User: What surface does this minibinder cover on its target, a lyase from Alphaproteobacteria?

Target sequence: MEEFYEPSSEFLCKVVRGEIPLSGSEFAQQNLQLLIAHMSDSDTSNRDWATLLLAGQDIDTAEVREALLAATRDEDACVRAEALLGLAERDPILALPLVESELERHEVGYGTFQAAHAIASPTLLNGLRRWCGRGGAPWIDDEINDAIAA

Starting binder: SLLEEFIEKAKKIEEESKDDFIKVMAEEVKELAKLVLNGKGKEAKMPLKILQKELIKAFDQGKLSKDPKIIEEYNTLGSIVRILLKIIKAEENN

Predicted complex (target, then binder):
Amino acid sequence: MEEFYEPSSEFLCKVVRGEIPLSGSEFAQQNLQLLIAHMSDSDTSNRDWATLLLAGQDIDTAEVREALLAATRDEDACVRAEALLGLAERDPILALPLVESELERHEVGYGTFQAAHAIASPTLLNGLRRWCGRGGAPWIDDEINDAIAA
Amino acid sequence: SLLEEFIEKAKKIEEESKDDFIKVMAEEVKELAKLVLNGKGKEAKMPLKILQKELIKAFDQGKLSKDPKIIEEYNTLGSIVRILLKIIKAEENN
Repeated sequence: MEEFYEPSSEFLCKVVRGEIPLSGSEFAQQNLQLLIAHMSDSDTSNRDWATLLLAGQDIDTAEVREALLAATRDEDACVRAEALLGLAERDPILALPLVESELERHEVGYGTFQAAHAIASPTLLNGLRRWCGRGGAPWIDDEINDAIAA
Repeated sequence: SLLEEFIEKAKKIEEESKDDFIKVMAEEVKELAKLVLNGKGKEAKMPLKILQKELIKAFDQGKLSKDPKIIEEYNTLGSIVRILLKIIKAEENN
């Protein structure tokens, strides 16, 4: 089994490879809009990648926050986790109740633990303790433990 | 230094691993760790997040070999990527 995980959208593949500007021009602004549009795509891989790519941009507009907020309601745990991390890095107060609720779900993505670590609120401790030792890999469990120690 | 240790661990995995996916990941971890060592952590951040997503999905999709050696290599690379991202974050806060 050969494969790297990649989006089905050729546009997103180019963004992942660093071939598409997302800021600094009208062309880049059009690309940013297309990136946001992919967060509503029917293909989960495209929503997942688009959310990671948008969340990781050093761009914090109302439009970006609105897109990330919508993605916190995605059916896919990985999409939600990328969105939560993006919001936590921008506004931990906004993200706190969303991460708290997410930790009560049956399935959460790795980015949710990163978001919890970034927020560093004691109100998340009970939710985080549900996941202790259940990350599946040692380095994932280490992230959960770091979030608790924060 | 810790960063030099990460570069050497990734280089060794790249050279010695019998798994093609792990060899590619190790090469990328090695190069991104070099960027962090050279003060270019900001440039390495998104590539490291992309690489981390690849590692998570390989595990979640059951694509990893069950060979204990390859699992050890995977876990070493996952740990390095996680710590590199924390180093970058600490540098951003200073």

Model: It covers several target helices and nearby loops. Phe4 and Tyr5 lie at the target's N-terminus, Trp49 and Leu52 adjoin acidic Asp48 and Glu82, and Tyr110 and Trp139 form an aromatic patch near acidic Glu143 and Asp146. The binder's third helix supplies most contacts, flanked by its second and fourth. All structures and binding outcomes here are computational predictions, not measurements.

User: What happens on mutating the binder's phenylalanine 59 to lysine?

Model: Predicted binding is improved. On the third helix, Phe59 rests against the target's Gly136, and lysine extends that contact to Ala137. A flexible polar side chain may suit this loop, which offers a ring little to grip. This mutant becomes the best design so far.

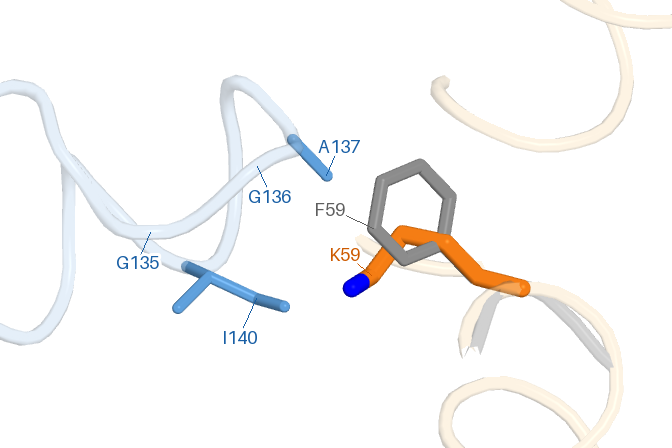
Phenylalanine 59 to lysine near the target's Gly136 and Ala137, with the old side chain gray, the new one orange and target residues blue. Each close-up shows one of several predicted models, with close polar atoms joined by dashes; only those that persist from model to model count as bonds in the text.

User: What about adding aspartate 20 to tyrosine and glutamate 54 to glutamine?

Model: The pair is computed to be favorable. On the second helix, Tyr20 reaches the target's Phe4, where aspartate had no lasting contact. Gln54 keeps glutamate's contacts with the target's Phe4 and Tyr5, including a hydrogen bond to the Tyr5 backbone, but leaves Trp49. The binder's Phe21 backbone and Lys63 gain hydrogen bonds to the target's N-terminus. Aromatic packing and one less negative charge near that acidic segment could both help. Both mutations are carried forward.

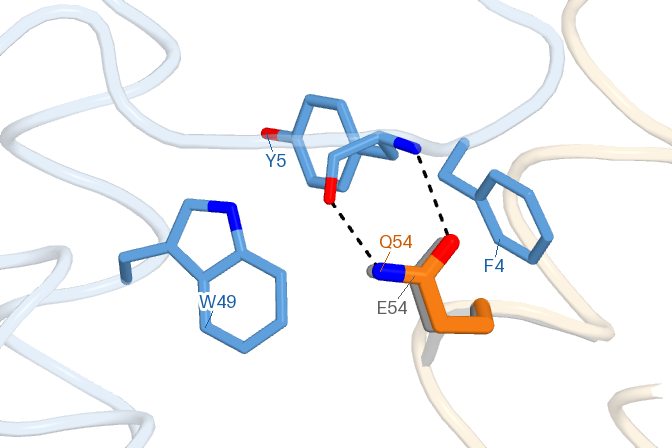
Glutamate 54 to glutamine, with the target's Phe4, Tyr5 and Trp49.

User: How do phenylalanine 21 to leucine, leucine 55 to valine, lysine 57 to asparagine and lysine 63 to glycine fare together?

Model: This mutant ranks far lower than the best design so far. Leu21 and Val55 still touch the target's Phe4 and Trp139, respectively, but the hydrogen bonds from positions 21 and 63 disappear. Neutral Asn57 also gives up lysine's salt bridge to the target's Asp48. These polar losses may add up, and the set is dropped.

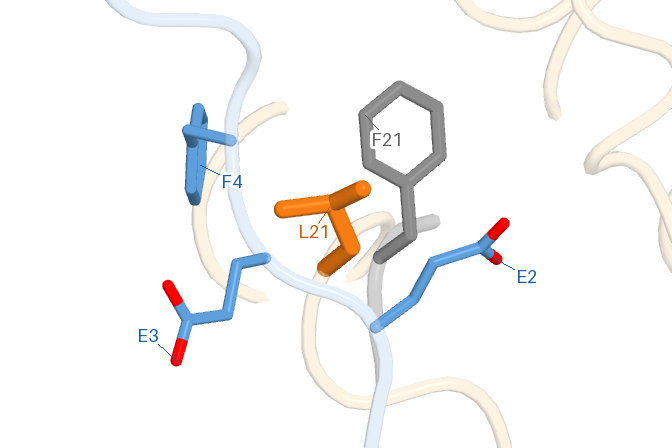
Phenylalanine 21 to leucine beside the target's Glu2, Glu3 and Phe4.

User: And glutamate 4 to lysine, on the binder's first helix?

Model: Predicted binding is essentially unchanged. Neither side chain makes steady contact with the target, which probably explains why the charge reversal matters so little. Glutamate stays.

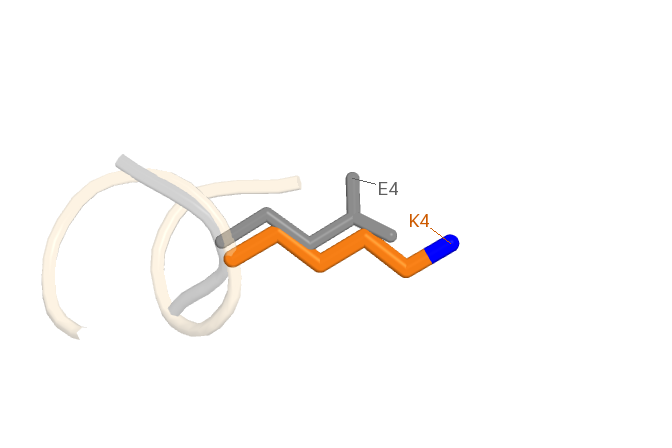
Glutamate 4 to lysine, with no target residue close enough to be drawn.

User: What comes of methionine 25 to isoleucine, alanine 58 to tyrosine, tyrosine 74 to phenylalanine and lysine 86 to phenylalanine?

Model: Together they are expected to enhance affinity. On the fourth helix, Phe86 packs against the target's His117, replacing lysine's hydrogen bond to that residue and its salt bridges to Glu143 and Asp146. Phe74 keeps tyrosine's contact with the target's Trp139, which the binder's Asn75 now also reaches. Ile25 has less contact with the target's Phe4 than methionine did, and Tyr58 only grazes Glu3. Ring packing may outweigh the lost charge pairs, but no mutation can be credited alone. All four join the best design so far.

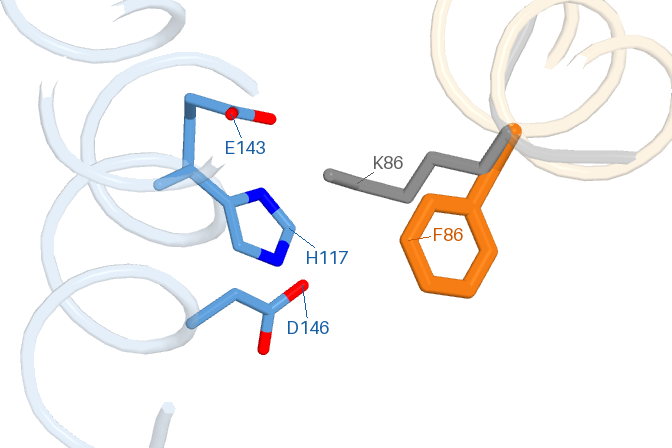
Lysine 86 to phenylalanine, with the target's His117, Glu143 and Asp146.

User: What does glycine 78 to tyrosine do?

Model: It reduces predicted binding. Gly78, on the fourth helix, only brushes the target's Trp139, whereas tyrosine packs against both Trp139 and Tyr110 and hydrogen-bonds to the latter. However, the binder's Gln52 loses its packing against the target's Tyr110, and Leu55 loses Trp139. The large ring seems to displace useful neighbors, so glycine is retained.

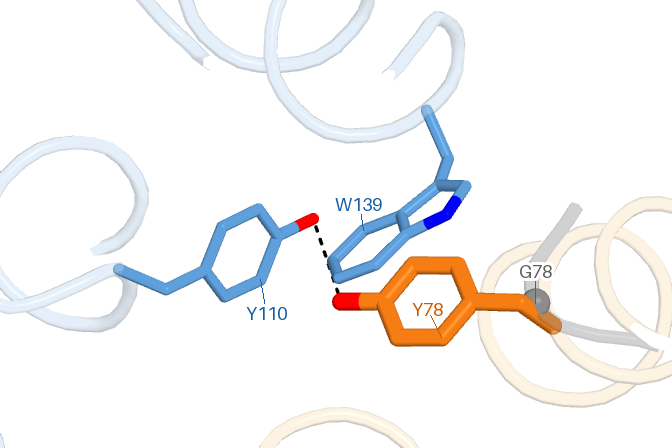
Glycine 78 to tyrosine by the target's Tyr110 and Trp139.

User: How does lysine 59 to asparagine compare?

Model: The mutation is computed to be about neutral. In the current design, Lys59 hydrogen-bonds to the backbone of the target's Gly136, which the shorter asparagine hardly reaches. That bond appears dispensable, so the earlier gain may owe more to replacing phenylalanine with something polar. Lysine remains.

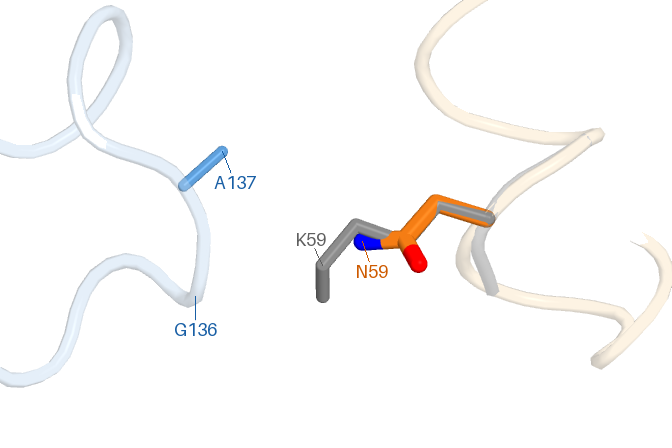
Lysine 59 to asparagine near the target's Gly136 and Ala137.

User: What about isoleucine 25 to methionine, glutamine 54 to arginine, asparagine 75 to aspartate and phenylalanine 86 to lysine?

Model: The combination ranks lower and is discarded. Arg54 leaves the target's Phe4 and Tyr5 for Trp49, losing the backbone hydrogen bond. Asp75 keeps the target's Pro138 but loses Trp139, and Met25, like isoleucine, scarcely meets Phe4. Lys86 restores its polar contacts, while the binder's Lys57 loses its salt bridge. A looser hold on the target's N-terminus may contribute.

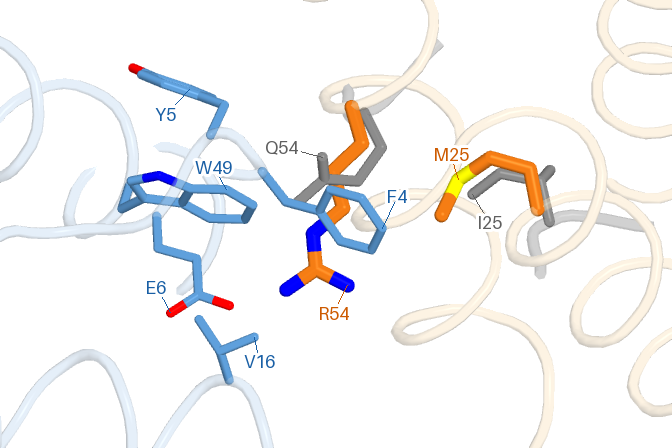
Glutamine 54 to arginine and isoleucine 25 to methionine, with the target's Phe4, Tyr5 and Trp49.

User: Suppose the mutations are valine 24 to proline, methionine 46 to phenylalanine, glutamine 52 to leucine and lysine 57 to tyrosine?

Model: Predicted binding is greatly reduced. Met46 spans the target's Leu52, Leu53 and Gly56, while the more rigid phenylalanine reaches only Leu53. The binder's Leu52 cannot make glutamine's hydrogen bond to the target's Gln114, and Tyr57 loses the salt bridge to Asp48. Pro24 still touches the target's Phe4 but may strain the second helix. None is kept.

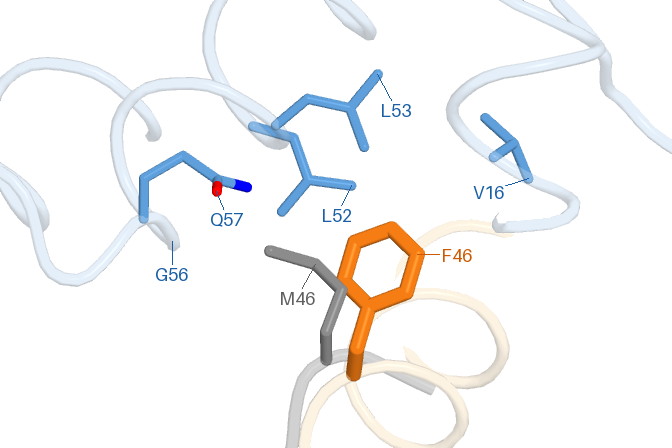
Methionine 46 to phenylalanine near the target's Leu52, Leu53 and Gly56.

User: And glutamine 52 to leucine with phenylalanine 74 to isoleucine?

Model: This pair is computed to be unfavorable and is set aside. Leucine preserves packing against the target's Tyr110 but gives up the hydrogen bond to Gln114. Isoleucine, lacking phenylalanine's broad ring, makes only faint contact with the target's Trp139. Either loss could be responsible.

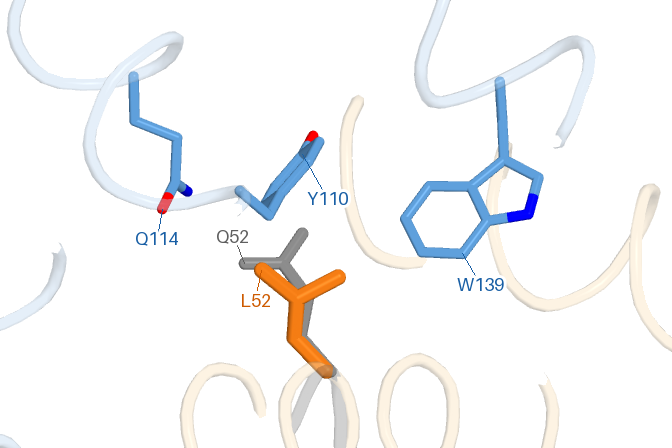
Glutamine 52 to leucine, with the target's Tyr110, Gln114 and Trp139.

User: What is the effect of lysine 53 to glycine?

Model: It is expected to reduce affinity sharply. From the third helix, Lys53 lies against the target's Tyr5, Trp49 and Leu52 and forms salt bridges with Asp48 and Glu82. Glycine keeps none of this and may also destabilize the helix. Lysine stays, apparently an anchor whose hydrocarbon stem suits the nonpolar residues while its charged tip satisfies the acids.

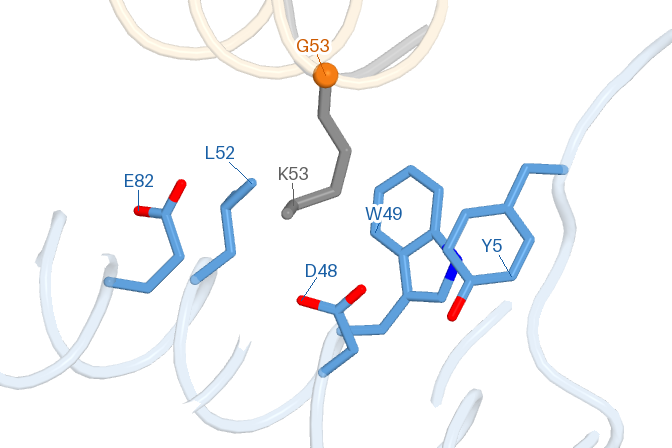
Lysine 53 to glycine among the target's Tyr5, Asp48, Trp49, Leu52 and Glu82.

User: How does valine 24 to phenylalanine fare?

Model: It ranks about level with the best design so far. Both side chains pack against the target's Phe4, and the larger one finds no new partner. Extra bulk seems tolerated without benefit, so valine is kept.

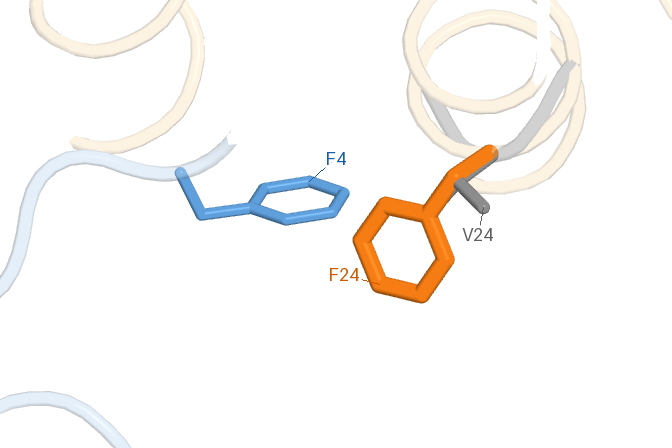
Valine 24 to phenylalanine beside the target's Phe4.

User: What about phenylalanine 21 to tyrosine, valine 24 to isoleucine, glutamine 52 to phenylalanine and lysine 59 to tyrosine?

Model: The set is computed to be strongly unfavorable and is dropped. Phe52 gains the target's Trp139 at the expense of the hydrogen bond to Gln114. Tyr21 and Ile24 still meet the target's Phe4, though position 21 loses Glu3, and Tyr59 keeps the bond to Gly136. The binder's Tyr20, Met46 and Leu55 each lose a packing contact, suggesting that the added bulk shifts the fit.

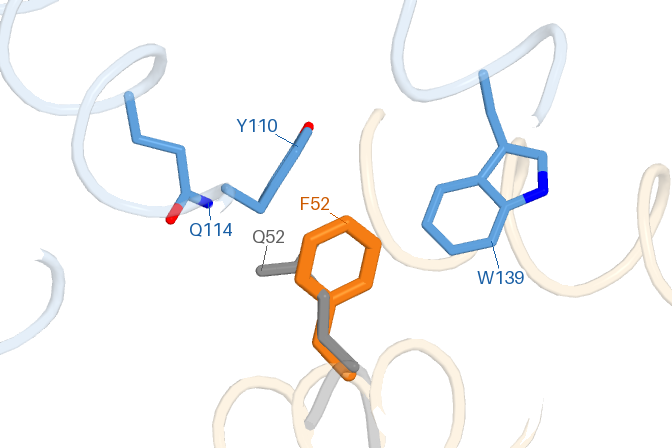
Glutamine 52 to phenylalanine by the target's Tyr110, Gln114 and Trp139.

User: What happens with methionine 46 to isoleucine, glutamine 52 to phenylalanine, lysine 53 to aspartate and isoleucine 56 to leucine?

Model: Predicted binding falls steeply, and the mutant is discarded. Asp53 loses both salt bridges and puts a negative charge beside the target's Asp48. Given the glycine result, it is a likely contributor. Ile46 retains only the target's Gly56, and Phe52 again lacks the bond to Gln114. Leu56, like isoleucine, packs against the target's Tyr110 and Trp139.

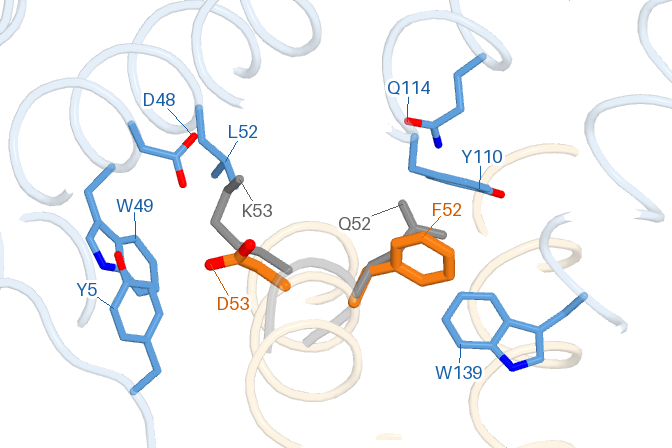
Lysine 53 to aspartate and glutamine 52 to phenylalanine, with target residues including Asp48, Trp49, Tyr110 and Gln114.

User: And methionine 46 to proline, lysine 49 to arginine, glutamine 52 to phenylalanine and lysine 57 to leucine?

Model: This mutant ranks much lower and is not kept. Arg49 forms salt bridges with the target's Glu82 and Glu89, where lysine made only glancing contacts. But Pro46 loses all of methionine's packing and may distort the third helix. Phe52 forfeits the hydrogen bond to the target's Gln114, and Leu57 trades the Asp48 salt bridge for contact with Trp49. Any benefit from arginine is hidden in the combination.

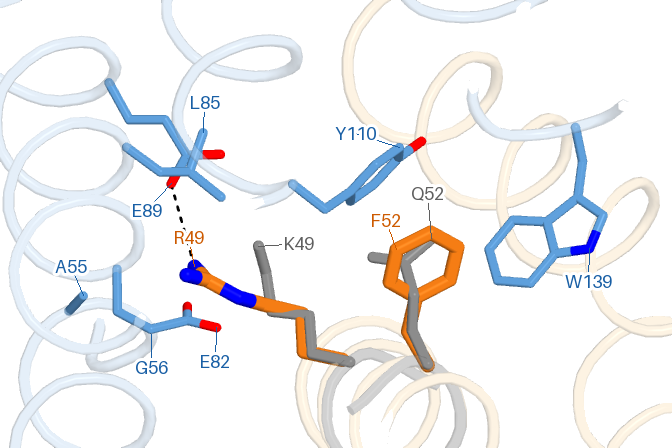
Lysine 49 to arginine and glutamine 52 to phenylalanine, with target residues including Glu82, Glu89, Tyr110 and Trp139.

User: What about glutamine 52 to valine, lysine 57 to arginine, phenylalanine 74 to leucine and arginine 82 to lysine?

Model: They are expected to reduce affinity and are not adopted. Lys82 preserves arginine's salt bridges to the target's Glu143 and Asp146. However, Val52 cannot hydrogen-bond to the target's Gln114, Leu74 loses Trp139, and Arg57 misses Asp48 despite its positive charge. Those losses offer the likelier explanation.

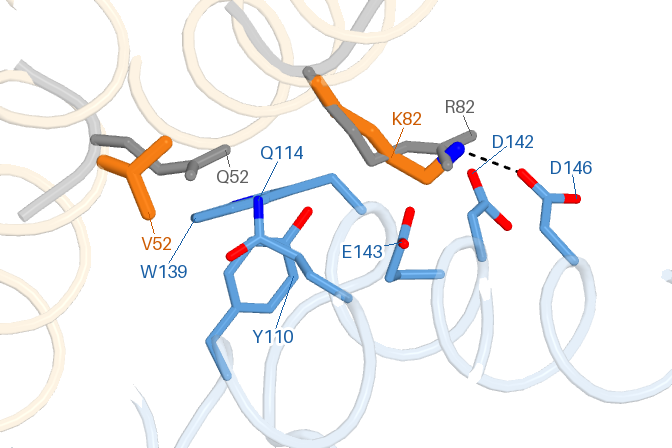
Arginine 82 to lysine and glutamine 52 to valine, with the target's Tyr110, Gln114, Trp139, Glu143 and Asp146.

User: Which design is best overall?

Model: The one carrying Tyr20, Ile25, Gln54, Tyr58, Lys59, Phe74 and Phe86. It ranks far higher than the starting binder, and its interface is predicted with confidence.

Final binder: SLLEEFIEKAKKIEEESKDYFIKVIAEEVKELAKLVLNGKGKEAKMPLKILQKQLIKYKDQGKLSKDPKIIEEFNTLGSIVRILLFIIKAEENN

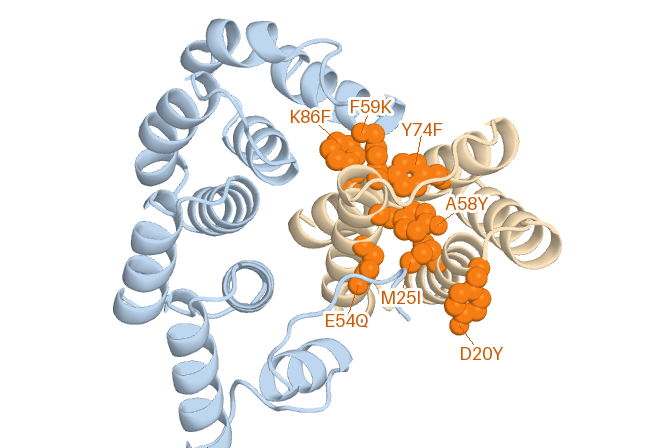
The final complex, with the target pale blue, the binder pale orange and side chains that differ from the start as orange spheres.

User: What does this target want from a binder?

Model: The predictions most clearly favor lysine at binder position 53, reaching across nonpolar residues to the target's Asp48 and Glu82. They also favor Lys57 paired with the target's Asp48, Gln52 hydrogen-bonded to Gln114, flexible Met46 over Leu52 and Leu53, and aromatic Phe74 against Trp139, although that evidence comes from combined mutations.

Around this core, the favored design puts the binder's Tyr20, Phe21 and Val24 against the target's Phe4, Gln54 at the Tyr5 backbone, Ile56 against Tyr110 and Trp139, a positive charge at position 82 by Glu143 and Asp146, and Phe86 against His117. Position 59 does well with a polar side chain.

The predictions argue against removing or reversing the charge at binder position 53 and against a bulky ring at 78. Less directly, they disfavor hydrophobic replacements at 52, aliphatic ones at 74 and prolines in the contacting helices.